# Designing a helical minibinder against a SnoaL-like domain

The target was a bacterial SnoaL-like domain protein. The binding site lay across several of its strands, where aromatic and aliphatic side chains sat among charged residues and neighboring loops.

Target sequence: MDKTDANKALVADFVRDVLRGENPDKLPEYIAGEDYIQHNVDIADGLTGLTTAFAAMAEQGVAMVYDKVFKVLGQGNFVLVLGDGEFGGKPVAFYDLFRVADGKIAEHWDIIEEIPAESEWANTNGKL

The binder had 74 residues and met this surface mainly through its first two helices.

Starting sequence: DEFEELFRRFLRALPEVYKEGDEEERKEANRIVVEFLRLFVRSESRPGSDEEYASIVREAERLLRRLREALRRR

In silico complex, binder last:
Amino acid sequence: MDKTDANKALVADFVRDVLRGENPDKLPEYIAGEDYIQHNVDIADGLTGLTTAFAAMAEQGVAMVYDKVFKVLGQGNFVLVLGDGEFGGKPVAFYDLFRVADGKIAEHWDIIEEIPAESEWANTNGKL
Amino acid sequence: DEFEELFRRFLRALPEVYKEGDEEERKEANRIVVEFLRLFVRSESRPGSDEEYASIVREAERLLRRLREALRRR
Repeated sequence: MDKTDANKALVADFVRDVLRGENPDKLPEYIAGEDYIQHNVDIADGLTGLTTAFAAMAEQGVAMVYDKVFKVLGQGNFVLVLGDGEFGGKPVAFYDLFRVADGKIAEHWDIIEEIPAESEWANTNGKL
Repeated sequence: DEFEELFRRFLRALPEVYKEGDEEERKEANRIVVEFLRLFVRSESRPGSDEEYASIVREAERLLRRLREALRRR
């Protein structure tokens, strides 16, 4: 398996286990510890930043639901995941870019975009 | 598709910044990453026209050049 394929597999497993919640206790296995760099302004750096953010969402009852993965684009150390689901009860598209280093997720950027009601769509293909 | 290929080319250029770049080069690269993600969101949205898609492609080309120039700068 070449490096890009290995990085894509790592990130896909992270999404399944952690973001989709199939094995959330595996979070520390995927993340580059406290060296992990976060670009979402609502989440602090490091593994501690992620665990704090997930705990805060659970405490506040803010659901992040990752329903489907539509695309996993890999190029070297970088993996982009496109998915959809819900955030705070609203349908959203998730765009997550990860940098992988030494077999761990080292850096993350995201955009979460609300998906308008289907009646507002100019086409029948949808966002994703 | 044309935008997706530009995004891959951008991703191929990034590792040099993280391996050899100084703090300012890394900050510039991160700003460009965010701008590219915003273009990706727009490309997956319902563009108003073929002209809007062409504009997204031109913006992506500018971002890629901007990254390359930052890596070559004095």

Every structure and effect described here was predicted, and none came from a binding experiment. Each mutant was compared with the parent sequence, meaning the best design up to that point, and all swaps were in the binder.

## Helix 2, the following loop and the Trp109 patch

V41F+R46L changed Val41, which rested against the target's Tyr95 and Ile111, and loop residue Arg46, which had no stable partner. Predicted binding was much weaker, and the binder could not be placed reliably. A phenyl ring may have been too bulky for the valine's space, though the two swaps were not separated.

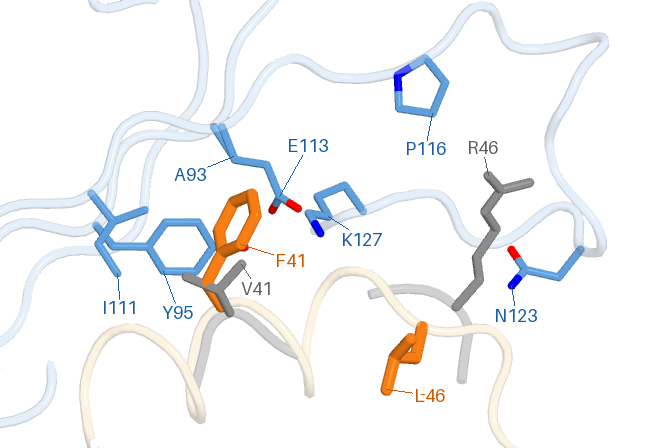
V41F+R46L is overlaid on the earlier pose, with old side chains gray, new ones orange and target residues, including Tyr95, Ile111 and Lys127, blue. Dashes in these pictures mark polar contacts in a single prediction; the description keeps to bonds found in a majority of the models.

Y18F removed the hydroxyl from a helix 1 tyrosine that touched the target's Phe78 and Trp109. The swap was computed to be neutral and was not kept. Phe18 retained both partners and also reached the target's Arg99 and Glu107, suggesting that the ring did most of the work.

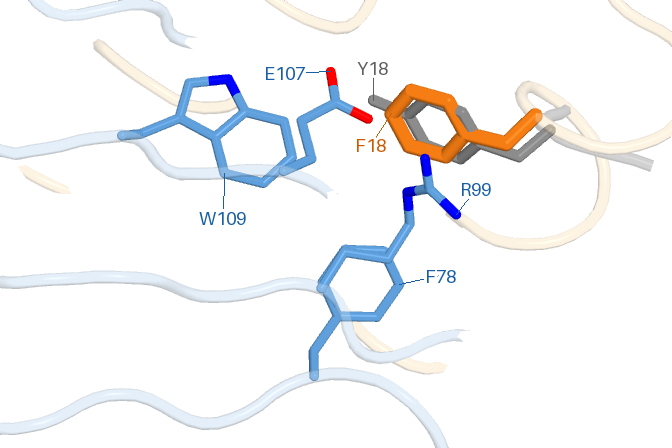
Y18F is shown with the target's Phe78, Arg99, Glu107 and Trp109.

N30S shortened a helix 2 residue that lay against the target's His39. Predicted binding hardly moved, so Asn30 stayed. Ser30 only grazed the target's His39, Glu107 and Trp109, while the binder's Tyr18 traded its Phe78 contact for a hydrogen bond to Glu107, perhaps offsetting the loss.

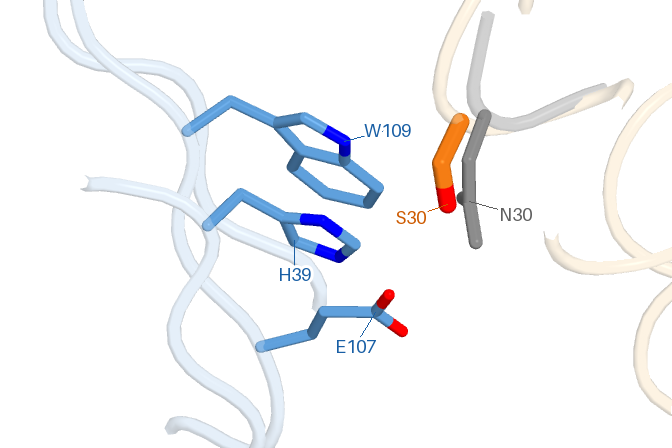
N30S appears beside the target's His39, Glu107 and Trp109.

S45Q lengthened a loop serine that hydrogen-bonded to the target's Lys127. The mutant performed about the same in silico and was set aside. Gln45 leaned against the lysine without that bond, and the binder's Arg46 reached the target's Asn125, so the loop seemed to tolerate another neutral polar residue.

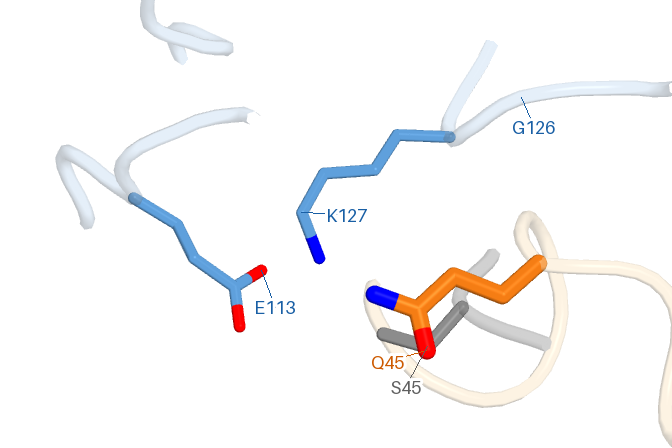
S45Q is drawn with the target's Glu113, Gly126 and Lys127.

R38Q replaced a helix 2 arginine that lay along the target's Ile111. This was computed to be unfavorable, and no dependable pose emerged. Arginine's long aliphatic stem can cover a hydrophobic neighbor, so either its reach or its charge may have mattered.

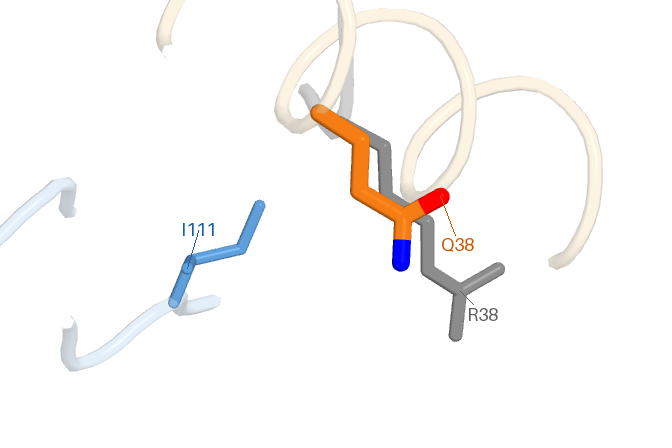
R38Q is shown near the target's Ile111.

L37V+R46V altered the loop arginine and helix 2's Leu37, which sat among the target's Leu97, Trp109 and Ile111. The pair underperformed in silico, leaving the binding mode uncertain. Valine is shorter than leucine and less comfortable in a helix, which could explain the loss, although the loop swap may have contributed.

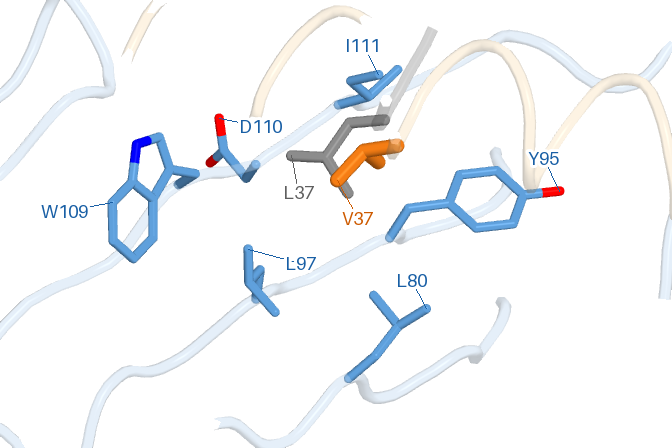
L37V is pictured with target residues including Leu97, Trp109 and Ile111.

V34M extended a helix 2 valine that only brushed the target's Trp109. Predicted binding was stronger, and this mutant became the parent sequence. Met34 lay against both Trp109 and Ile111, and the binder's Asn30 gained a hydrogen bond to Trp109. The long, flexible side chain probably covered hydrophobic surface that valine could not reach.

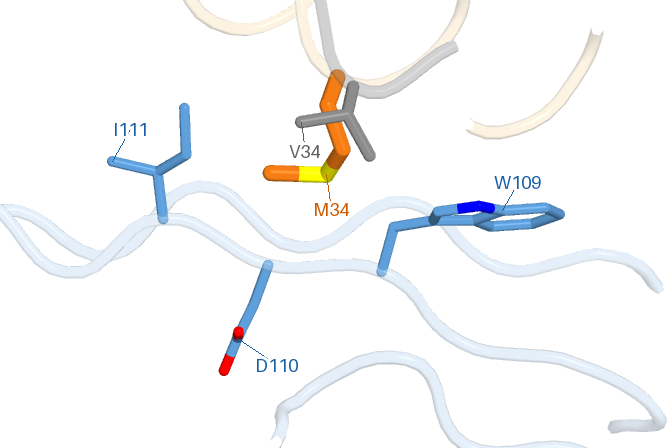
V34M appears with the target's Trp109, Asp110 and Ile111.

## Both helices across the strands

L11Y put an aromatic ring at a helix 1 position that contacted the target's Gln75, Phe78 and Leu97. The mutant underperformed by a wide margin in silico and had no trustworthy pose. Space that suited leucine may have been unable to take a rigid ring or satisfy its hydroxyl.

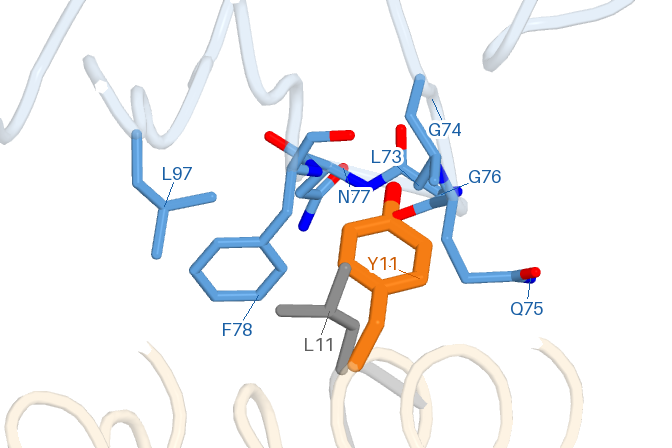
L11Y is overlaid on the earlier pose near the target's Gln75, Phe78 and Leu97.

F7W+M34L changed helix 1's Phe7, which touched the target's Leu80, and Met34, which spanned Trp109 and Ile111. The combination was computed to be unfavorable. Trp7 still met Leu80, but Leu34 lost Ile111, and the binder's Glu4 and Arg8 lost contacts with the target's Leu73 and Gly74. Shorter reach at position 34, crowding by the larger ring, or both could have been responsible.

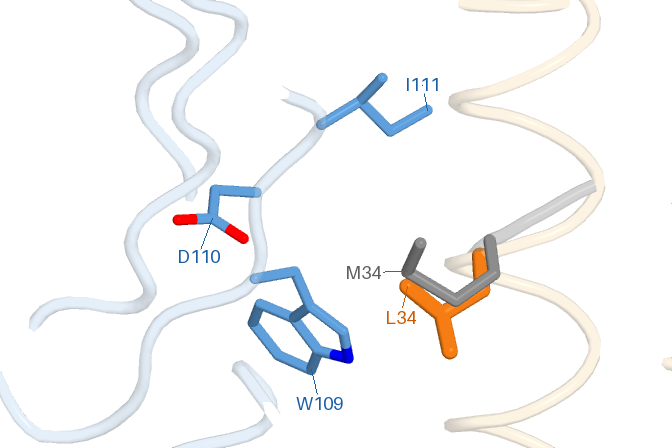
M34L is shown with the target's Trp109, Asp110 and Ile111.

V33L enlarged a helix 2 valine that rested on the target's Trp109. Predicted binding was weaker. Leu33 added the target's Leu97, but the binder's Leu11 lost that same partner, and its Tyr18 and Asn30 also gave up contacts. The leucine may have gained its place by displacing its neighbors.

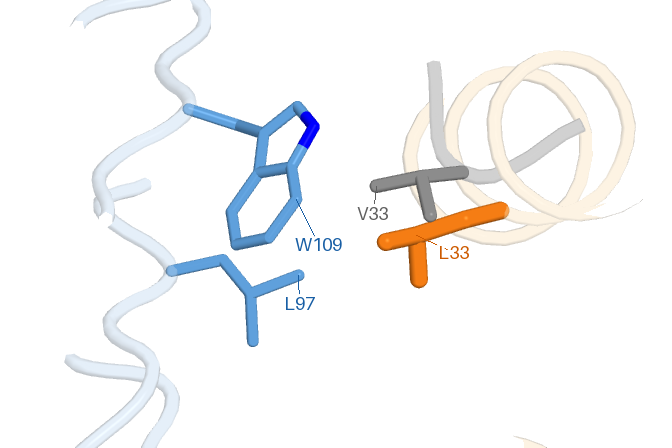
V33L is drawn beside the target's Leu97 and Trp109.

E4D+R8A shortened two helix 1 residues that both touched the target's Leu73. Arg8 also lay against the target's Gln75 and hydrogen-bonded to the Gly74 backbone. The result was computed to be strongly unfavorable. Asp4 had no lasting contact and Ala8 merely skimmed Gln75, so trimming both probably left this end of the helix unsupported.

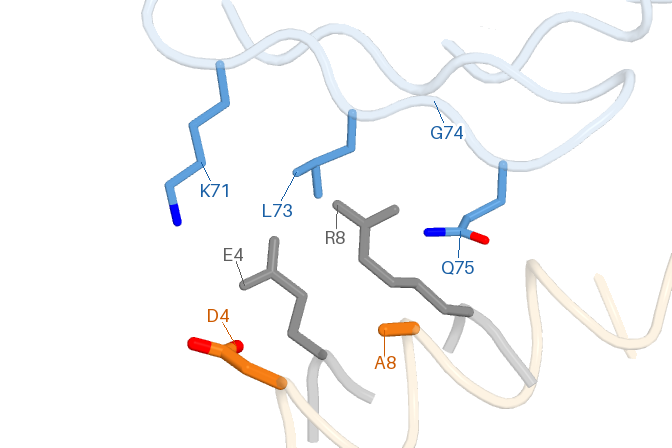
E4D+R8A appears with the target's Lys71, Leu73, Gly74 and Gln75.

R8L+V33I replaced that same arginine, along with the valine on the target's Trp109. This mutant far outperformed the parent sequence in silico and took its place. Ile33 kept Trp109, Leu8 only grazed the target's Gly74 and Gln75, and the binder's Glu4 formed a salt bridge with the target's Lys71.

The contacts did not readily explain so large a gain, especially as the binder's Leu11 and Leu37 both lost the target's Leu97. Isoleucine adds bulk while keeping valine's beta branch, which might have fitted position 33 better than leucine did. Neither swap was tested alone, but the arginine's hydrogen bond was evidently dispensable in this combination.

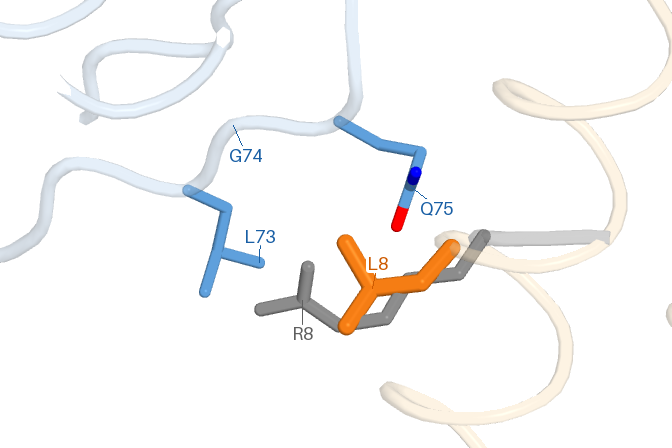
R8L is shown beside the target's Leu73, Gly74 and Gln75.

## The loops and polar rim

S45D put a negative charge on the loop position that hydrogen-bonded to the target's Lys127. Predicted binding became weaker. Asp45 formed a salt bridge with the lysine but also sat close to the target's Glu113, and the backbone of the binder's Val41 lost its hydrogen bond to Lys127. Repulsion probably helped outweigh the new ion pair, consistent with the earlier tolerance of uncharged glutamine.

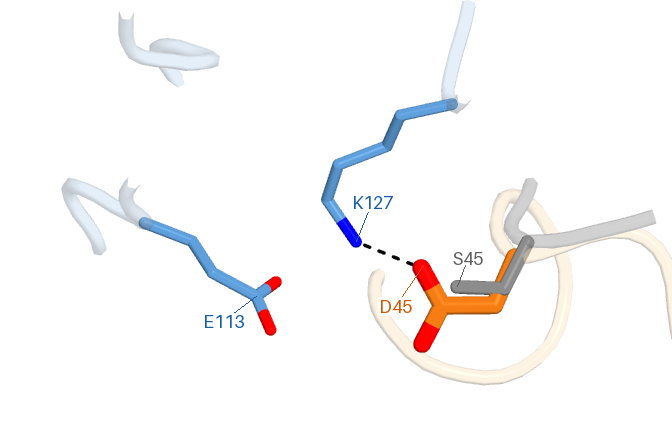
S45D is pictured with the target's Glu113 and Lys127.

N30S was tried again, now that Asn30 both touched the target's His39 and hydrogen-bonded to Trp109. Here it underperformed in silico. Ser30 hydrogen-bonded to both residues, so the contacts offered no clear cause. The surrounding swaps may have made asparagine's size more useful than it had been in the starting design.

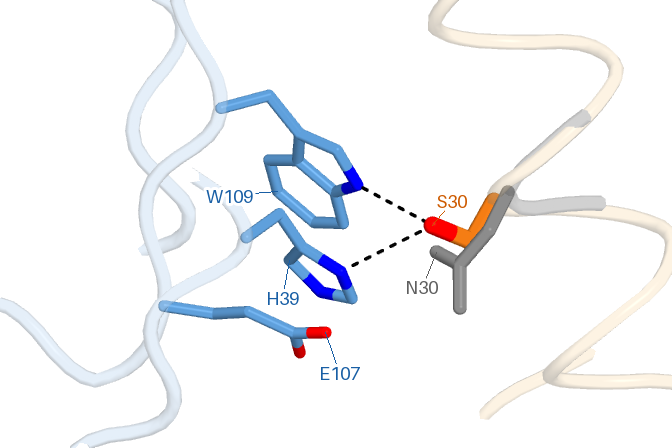
N30S is drawn with the target's His39, Glu107 and Trp109.

P15N+R46K replaced a helix 1 proline that sat on the target's Phe78, plus the loop arginine that still lacked a steady partner. The pair was computed to be favorable and became the parent sequence. Asn15 kept Phe78, touched the target's Gly76 and hydrogen-bonded to the backbone of Gln75 and Asn77. Lys46 made only faint contact with the target loop around Lys127. The amide, which can form bonds that proline's ring cannot, seemed the likelier contributor, though no mutant isolated it.

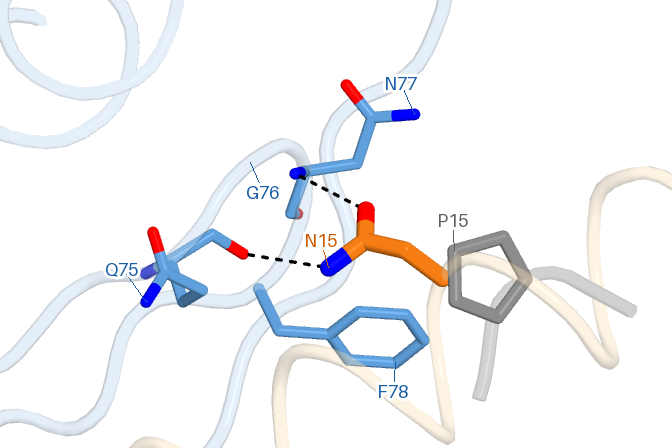
P15N appears with the target's Gln75, Gly76, Asn77 and Phe78.

## Around Phe78, Gln75 and His39

L11F+L14K changed two helix 1 leucines that contacted the target's Phe78, with Leu11 also meeting Gly74 and Gln75. Predicted binding was far weaker, and no convincing placement was found. As with tyrosine, a ring at position 11 may have been too large, while lysine at 14 would have brought charge onto a hydrophobic contact. Either could have accounted for the drop.

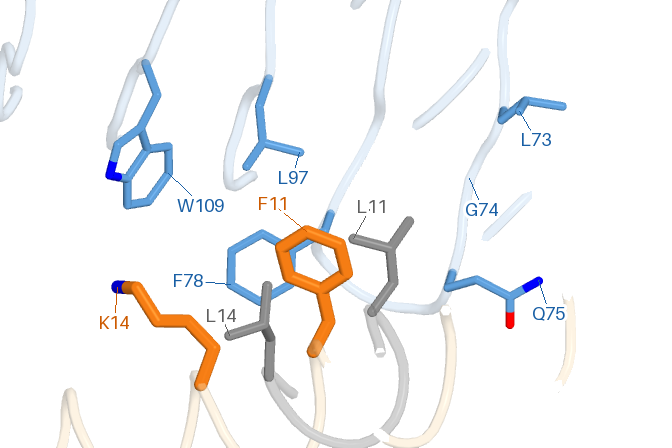
L11F+L14K is shown with target residues including Gln75, Phe78 and Leu97.

R12E+N30S reversed the charge of a helix 1 residue lying against the target's Gln75 and shortened the asparagine beside His39 and Trp109. Predicted binding was essentially unchanged, and the parent sequence was retained. Glu12 still touched Gln75, and Ser30 again hydrogen-bonded to both its neighbors. Both swaps may have been harmless here, or their effects may have cancelled.

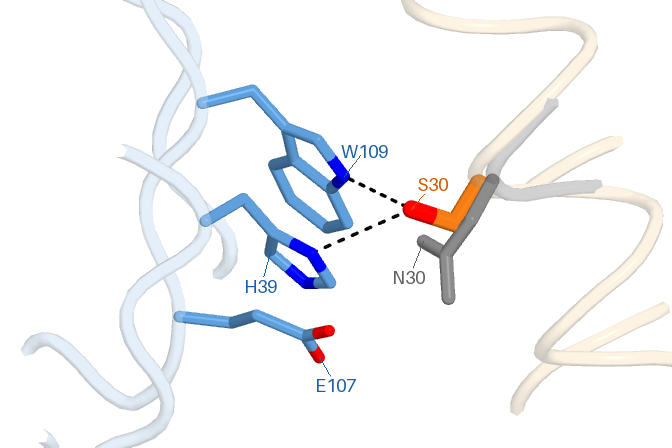
N30S is pictured beside the target's His39, Glu107 and Trp109.

## The interface as a whole

The best design carried R8L+P15N+V33I+V34M+R46K. It far outperformed the starting design in silico, and its interface was modelled with confidence.

Final sequence: DEFEELFLRFLRALNEVYKEGDEEERKEANRIIMEFLRLFVRSESKPGSDEEYASIVREAERLLRRLREALRRR

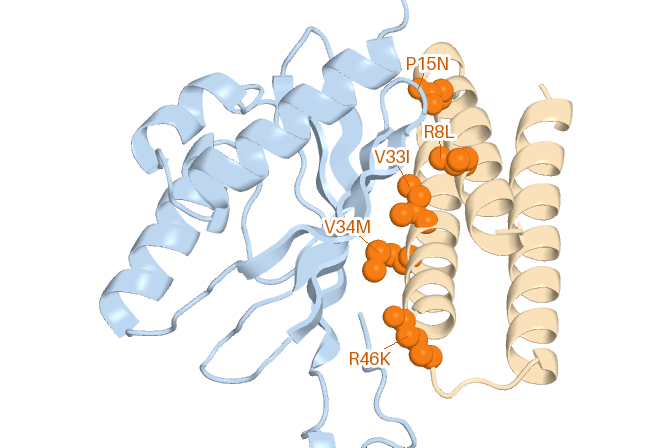
The whole final complex is shown with the target pale blue, the binder pale orange and the side chains that differ from the start as orange spheres.

The predictions favored a closely fitted hydrophobic face. On helix 1, Phe7 covered the target's Leu80, and Leu11 and Leu14 covered Phe78. On helix 2, Ile33, a long Met34, Leu37 and Arg38 covered the target's Trp109 and Ile111 patch, while Phe40 and a compact Val41 met Tyr95. Position 18 accepted either tyrosine or phenylalanine.

Around that core, the favored binder had Glu4 paired with the target's Lys71, leucine at position 8, Asn15 bonded to the target's backbone, Asn30 beside His39 and Trp109, and an uncharged residue at 45. The predictions argued against leucine at 33, glutamine at 38, aromatic rings at 11 and an acid near the target's Glu113. With less certainty, because the swaps came in pairs, they also disfavored extra bulk at 7 or 41, charge at 14, shorter reach at 34 or 37, and trimming 4 and 8 together.